# A minibinder for the DUF1844 domain-containing protein of Micrococcaceae

Target sequence: MTDERQAQDVTRMDAPAEIRDIHEVPAVEVITTTAVHVMTAAAVKCGLADSPDARELMDLDEARKLITALAGLVTAAAPEIGSQHAGPLRDGLRSLQLAFREASPFPDAPGKGPGEKFTGPVN

Starting binder: SRKEIMRALLGLMEGIATGQLSDESFEKALDYFKERSPEGYEMVKKVREAKTPYDAAMLILNFLREQ

In silico complex, binder last:
Amino acid sequence: MTDERQAQDVTRMDAPAEIRDIHEVPAVEVITTTAVHVMTAAAVKCGLADSPDARELMDLDEARKLITALAGLVTAAAPEIGSQHAGPLRDGLRSLQLAFREASPFPDAPGKGPGEKFTGPVN
Amino acid sequence: SRKEIMRALLGLMEGIATGQLSDESFEKALDYFKERSPEGYEMVKKVREAKTPYDAAMLILNFLREQ
């Protein structure tokens, strides 16, 4: 009884359900998913990971870099992608700025937190 | 709180960023909203059916905005 095992189908058989060439992806989609990627990383570094290791993954120096970069990206992108995309991105950014403040043992002065040079003070 | 909601959605957001959404991430999010937010529960079900990472991201971002 020999089960030789099915040949290697070319890798396309097991590819993700939806792949598009980058040239076919609108700029607004690239910007939005990129912003979500940065938001996710920043949230983890602020200690928001949903895992037993959340505290070990926290790194506020790294979170500050990510939130600053996100604030710059959203600020520069807003006039190009329109309010229906910029609004939700700004609200996500604000949530991270607040989470960073709550996680900080020595909170920044108003206007001095990550990304606040782009957004103004977060309240 | 919005922070707790973001925590509940982190697995989905990571899956959107990497292009690999896991059943575990959906179940964790569904479990969180089941008793807390009918709107959140329905949003996660729509994320599960989304055709592109962009569609999934916008569903999550719009929900977060309303919180």

All structures and binding effects here came from computer prediction, not from laboratory experiments.

## Helix 1 and the surface around target Leu48

We begin with Arg7Glu and Leu10Tyr in the binder's first helix. Arg7 lay against target Leu48 and Asp50, and Leu10 against target Thr40, Ala43 and Leu48. So, this variant versus the starting design: far weaker predicted binding. No reliable pose emerged. A negative charge beside Asp50 and a bulkier ring were both plausible culprits.

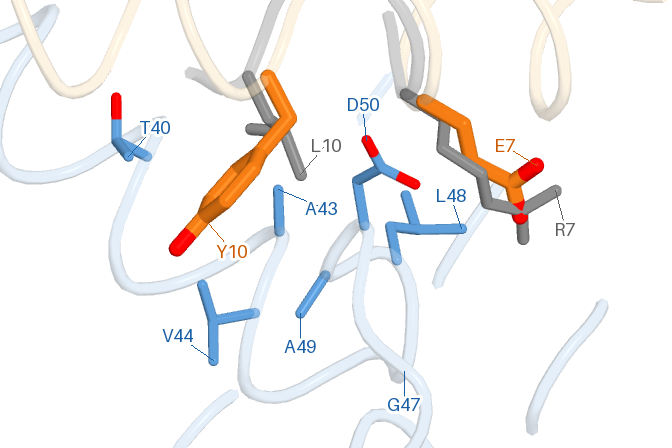
Leu10Tyr and Arg7Glu near target Thr40, Ala43, Leu48 and Asp50, with old side chains gray, new ones orange and target residues blue. These views use one predicted model apiece and draw its polar contacts as dashes; some don't hold up in repeat predictions, and the text doesn't count them.

Next came Arg2Ser and Leu61Ile. Arg2 hydrogen-bonded to target Ser95, while Leu61, in helix 4, touched target Val36 and Met39. The pair was likely a large setback. With no trustworthy placement, lost reach and altered branching remained only guesses at the cause.

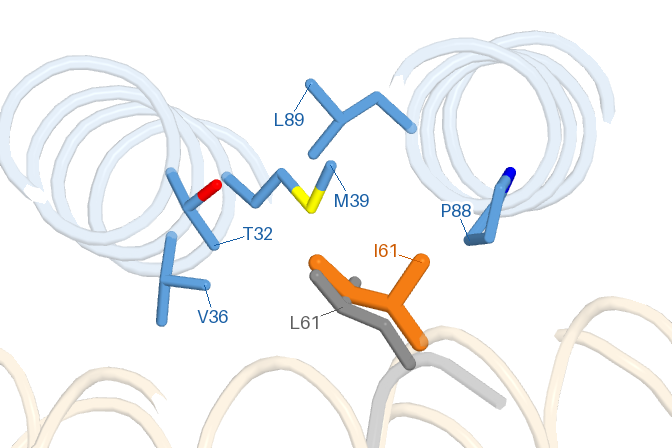
Leu61Ile near target Val36 and Met39.

Leu10Val and Met13His changed neighbors on helix 1, where Met13 rested on target Val36 and Thr40. This set was predicted to underperform the working design badly. Again the pose was uncertain; a shorter side chain and a more polar one may have weakened the hydrophobic face.

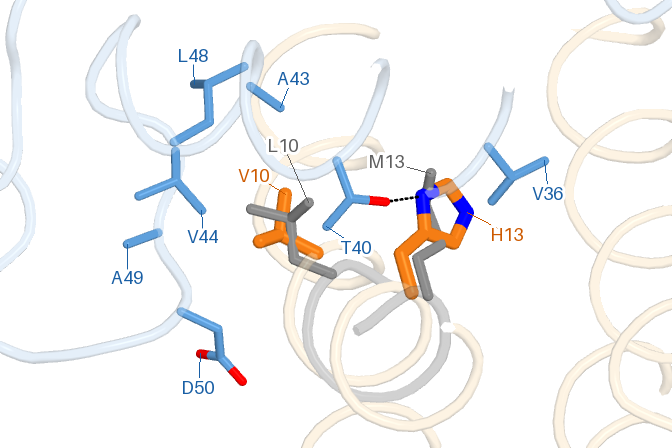
Leu10Val and Met13His near target Val36, Thr40, Ala43 and Leu48.

Met13Leu revisited that position, joined by Lys28Tyr in helix 2, where lysine grazed target Asp50. Against the working design, the variant was expected to bind more weakly. Leucine kept methionine's partners and tyrosine leaned on Asp50, but binder Leu10 traded target Ala43 and Leu48 for Ala49, perhaps a poorer seat.

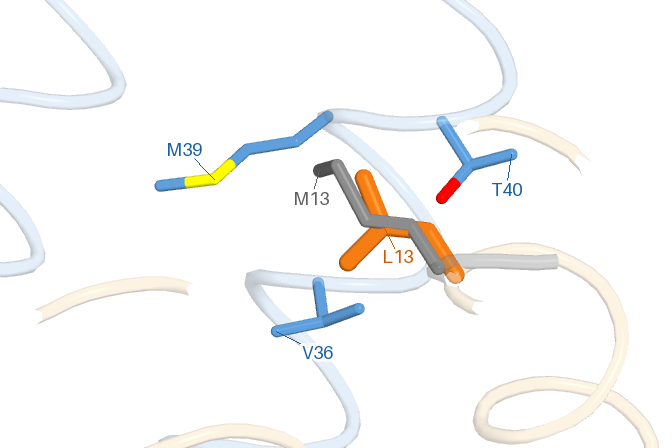
Met13Leu near target Val36, Met39 and Thr40.

Arg7Met and Lys28His replaced two basic residues near target Asp50. They were likely a setback. Methionine still touched target Leu48 and Asp50, and histidine hydrogen-bonded to Asp50, so the cost may have been lost positive charge beside that acid.

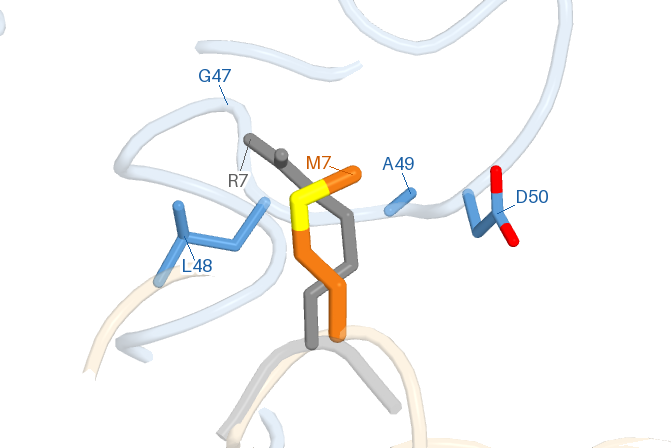
Arg7Met near target Leu48 and Asp50.

## Target Asp91 and the edges of the site

Lys3Arg and Arg65Leu followed. Lys3 touched target Leu48 and formed a salt bridge with Glu102; Arg65, in helix 4, lay along target Gly87 and Pro88 and bridged to Asp91. The set was predicted to outperform the working design, and took its place. Arg3 kept the bridge and added packing against Glu102, Leu65 touched Pro88 and Asp91, and binder Arg2 took over the Asp91 bridge. Either replacement could have helped.

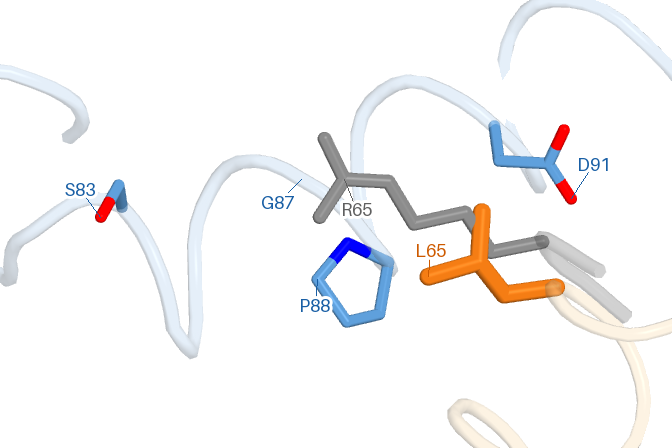
Arg65Leu near target Gly87, Pro88 and Asp91.

Then came Leu10Ala, Arg48Leu and Pro53Lys. Leu10 held its patch by target Ala43, Arg48 had no consistent partner, and Pro53 touched target Ala17. So, this variant versus the working design: much weaker modelled binding. Lys53 made a backbone hydrogen bond to target Glu18, but Ala10 only skimmed the surface and binder Met13 lost target Val36. Alanine was probably too small.

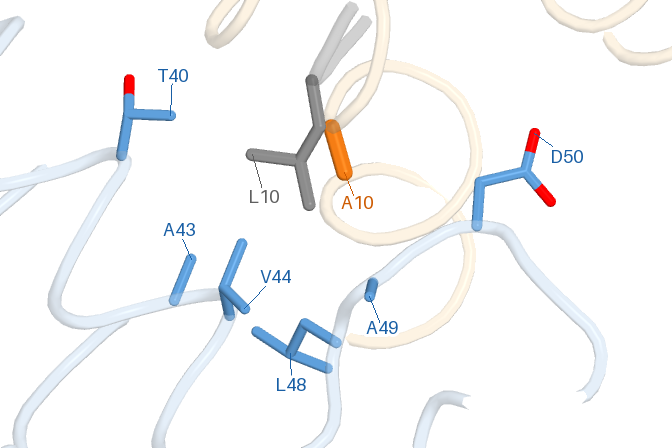
Leu10Ala near target Thr40, Ala43 and Leu48.

Ala17Asn and Leu65His altered residues touching target His37 and target Pro88 and Asp91, respectively. They were likely a wash, and were not kept. The pose shifted, with Asn17 hydrogen-bonding to target Thr40 and His65 to Asp91, while binder Arg2 lost its salt bridge. Gains and losses may have cancelled.

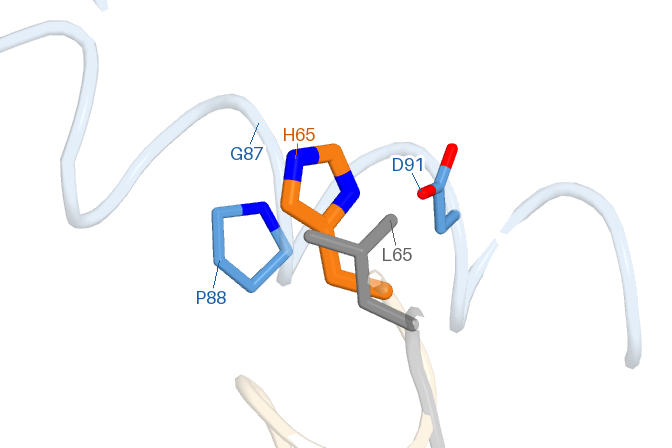
Leu65His near target Gly87, Pro88 and Asp91.

Gln20Glu changed a loop residue without a regular partner, and Leu65Glu again changed the neighbor of target Pro88 and Asp91. This set was predicted to beat the working design and was carried forward. Glu20 reached target Val10, binder Leu21 met target Met13, and Glu65 kept leucine's partners. The contacts did not explain why an acid suited a spot beside Asp91.

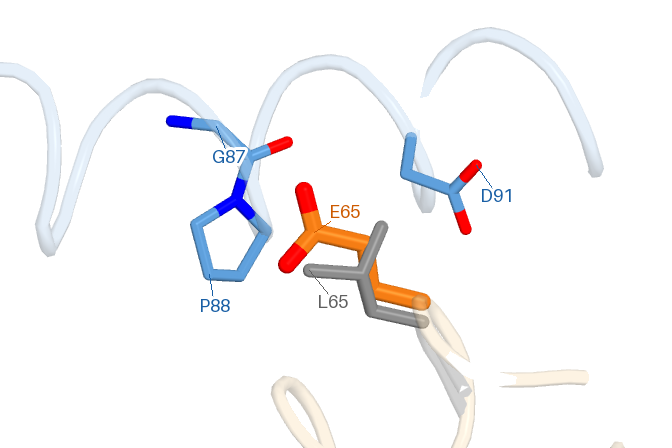
Leu65Glu near target Pro88 and Asp91.

## The helix 1 and helix 4 faces

Arg3Leu replaced the salt-bridge partner of target Glu102, and Leu10Tyr the leucine on target Thr40, Ala43 and Leu48. Compared with the working design, the variant was expected to bind less tightly. Leu3 touched target Leu48 and Ala99 but could not bridge. Tyr10 kept Thr40 and moved toward Val44 and Ala49, and binder Arg7 lost a hydrogen bond to the Leu48 backbone, suggesting that the ring fitted awkwardly.

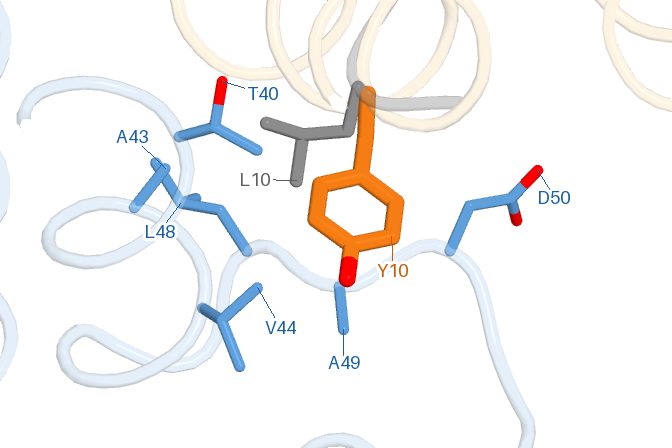
Leu10Tyr near target Thr40, Val44, Leu48 and Ala49.

Thr52Ser and Tyr54Gln sat at the start of helix 4. Thr52 brushed target Met13 and Arg20; Tyr54 packed against target Glu29, Thr32 and His85, hydrogen-bonding to the last. The pair was likely a step back. Glutamine kept that bond but not the His85 packing, and binder Met13 and Leu61 lost target Thr40 and Val36, respectively. The aromatic ring probably mattered.

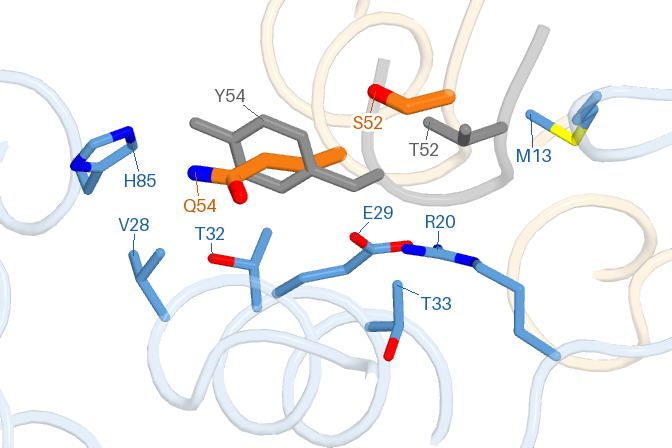
Tyr54Gln and Thr52Ser near target Met13, Glu29, Thr32 and His85.

In Pro53Tyr and Leu64His, the proline now rested on target Met13, and the leucine hardly reached target Asp91. The set was predicted to trail the working design. His64 hydrogen-bonded to target Asp91 and Ser95, but Tyr53 found no stable partner, and binder Arg7 lost its backbone bond and its Asp50 contact. The new bonds apparently did not compensate.

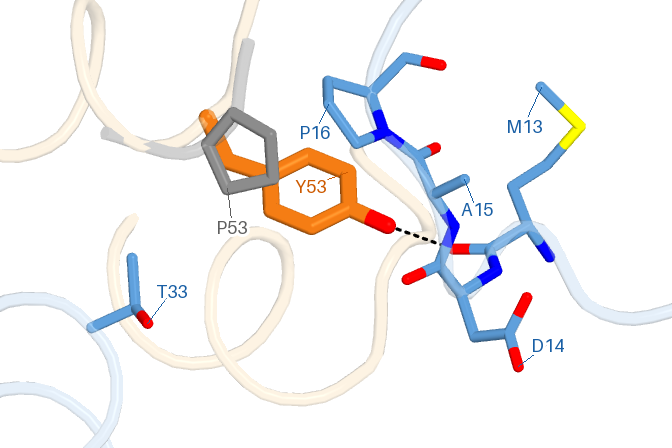
Pro53Tyr near target Met13 and Thr33.

Glu20Gln and Met58Tyr replaced residues touching target Val10 and His85, respectively. So, this variant versus the working design: far weaker computed binding. Gln20 only grazed Val10. Tyr58 hydrogen-bonded to target Gln84, but neither it nor binder Tyr54 now packed against His85, so a second ring may have crowded that spot.

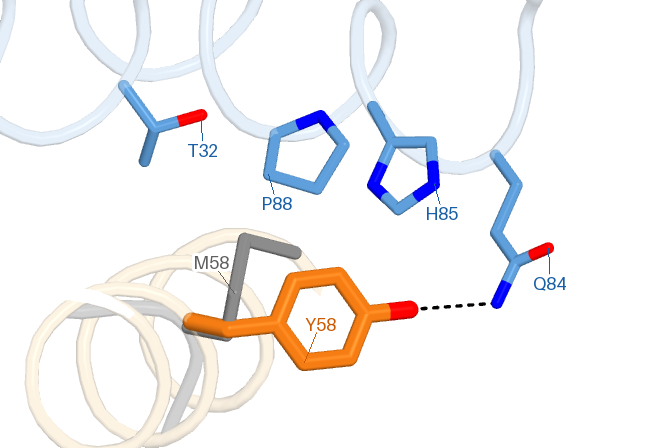
Met58Tyr near target Gln84 and His85.

Arg7Met returned with Arg48Thr and Pro53Val. Arg7 bonded to the target's Leu48 backbone and touched Asp50, Arg48 skimmed target Thr11, and Pro53 met target Met13. The trio was likely a setback. Val53 touched target Thr33 instead, Thr48 made no lasting contact, and Met7 kept only Leu48 packing. Losing arginine's hydrogen bond and charge was a plausible cause.

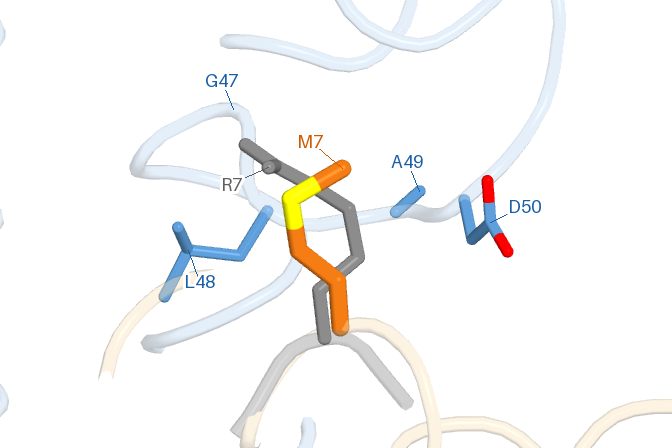
Arg7Met near target Leu48 and Asp50.

Arg3Trp and Leu10Trp altered the two residues facing target Glu102 and Ala43, alongside Asp23Asn, whose backbone bonded to target Asp9. This set was predicted to underperform the working design. Asn23 kept that bond, and Trp3 spread over target Leu48, Ser95, Leu98, Ala99 and Glu102, but without a salt bridge. Trp10, like tyrosine, left Ala43 and Leu48, and binder Arg7 lost its backbone bond. Fit seemingly mattered more than bulk.

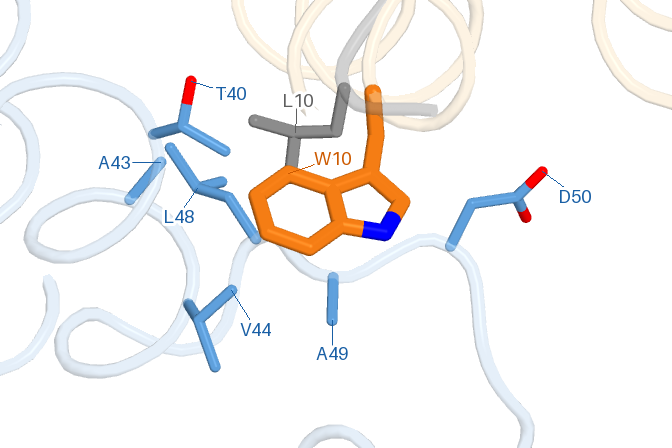
Leu10Trp near target Thr40, Val44, Ala49 and Asp50.

## The binder's loop and the surface around target Val36

Glu20Asp shortened the residue on target Val10, and Ala56Ile enlarged one that brushed target Met13. Against the working design, the variant was expected to bind about equally, and it was not kept. Neither new side chain held a contact, suggesting that those peripheral touches were dispensable.

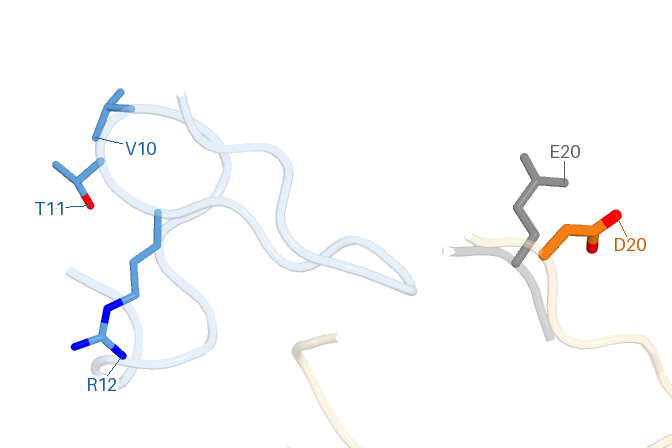
Glu20Asp near target Val10, Thr11 and Arg12.

Leu21Phe and Leu61Val came next. Leu21 touched target Met13 and shared a backbone hydrogen bond with Thr11; Leu61 lay on target Val36 and Met39. The pair was likely a loss. Phe21 kept the bond but packed against Thr11, while Val61 touched target Pro88 instead. Valine was perhaps too short for the hydrophobic patch.

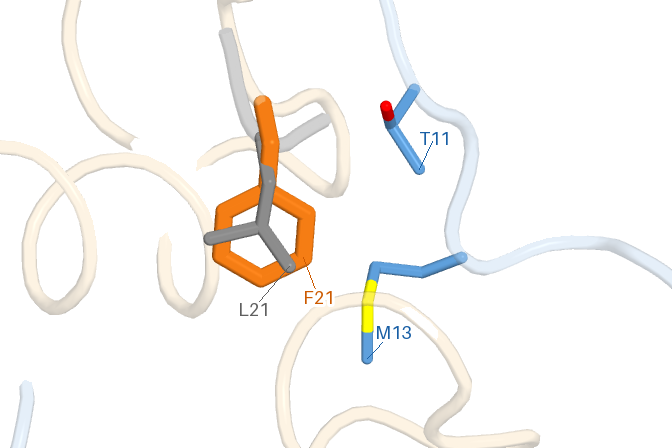
Leu21Phe near target Thr11 and Met13.

Ala17Lys and Glu65Arg put positive charges where alanine touched target His37 and glutamate touched target Pro88 and Asp91. The set was predicted to fall far short of the working design. Lys17 still met His37, and Arg65 regained its bridge to Asp91 while binder Arg2 lost its own. The arginines may have competed, but Arg2 had lost that bridge before at no net cost, so Lys17 was also suspect.

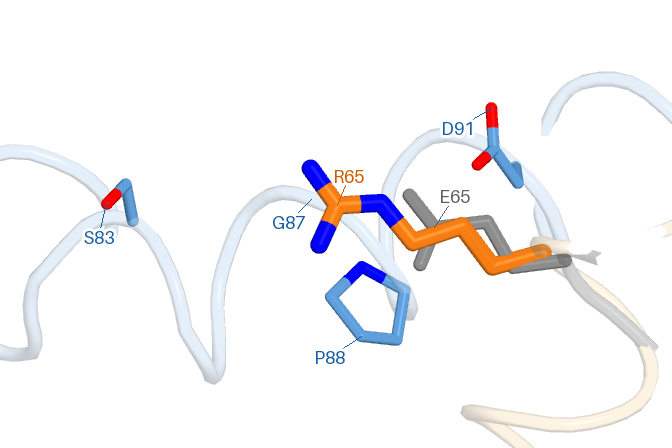
Glu65Arg near target Gly87, Pro88 and Asp91.

Met6Phe, Ser25Leu and Ala57Leu changed three loosely engaged positions. Met6 grazed target Ala43, Leu48 and Ser95, Ser25 had no regular partner, and Ala57 skimmed target Thr32 and Val36. So, this variant versus the working design: tighter predicted binding, and it was adopted. The pose shifted, Phe6 nestled against target Met39, Ala43, Leu48 and Leu96, and Leu57 against Thr33 and Val36. Binder Thr18 gained target His37, while Leu25 stayed unengaged. Filling hydrophobic gaps was the likely benefit, though no replacement was tested alone.

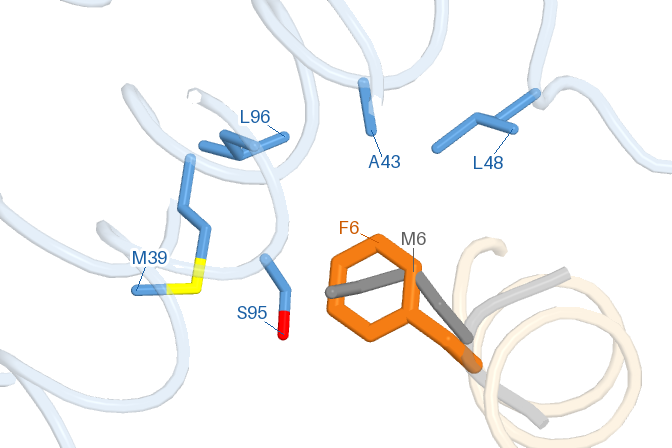
Met6Phe near target Met39, Ala43, Leu48 and Leu96.

## What this target wants

That variant was the best overall, with a confidently modelled interface and far better predicted binding than the start. It carried Lys3Arg, Met6Phe, Gln20Glu, Ser25Leu, Ala57Leu and Arg65Glu.

Final binder: SRREIFRALLGLMEGIATGELSDELFEKALDYFKERSPEGYEMVKKVREAKTPYDALMLILNFLEEQ

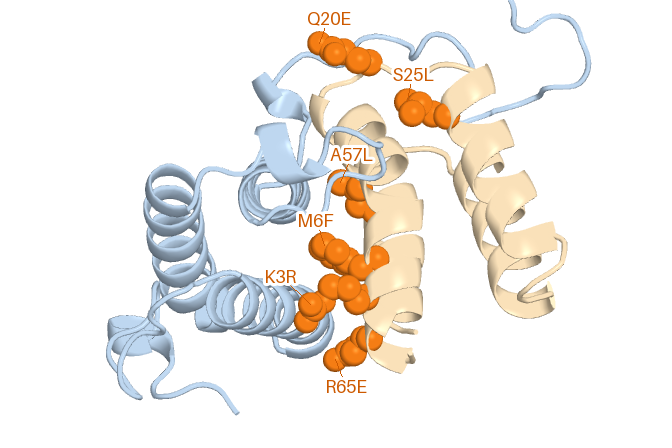
The final complex, with the target pale blue, the binder pale orange and side chains that differ from the start as orange spheres.

Because replacements came in groups, each position's preference remained an inference. The predictions favored a closely fitted hydrophobic center: binder Phe6, Leu10 and Met13 over target Met39, Thr40, Ala43, Leu48 and Leu96, with binder Leu57 and Leu61 on target Val36. At target His85, they favored the binder's aromatic Tyr54 beside a flexible Met58.

Around that center, they favored binder arginines at 2, 3 and 7, facing target Asp91, Glu102 and the Leu48 backbone near Asp50, respectively. Position 65 did best in designs carrying glutamate rather than arginine.

The predictions argued against smaller or aromatic residues at binder position 10, valine or isoleucine at 61, tyrosine at 58, replacing Pro53, and stripping positive charge from 3 or 7. Extra hydrogen bonds at the rim did not, in these models, make up for disturbing the packing or the arginine contacts.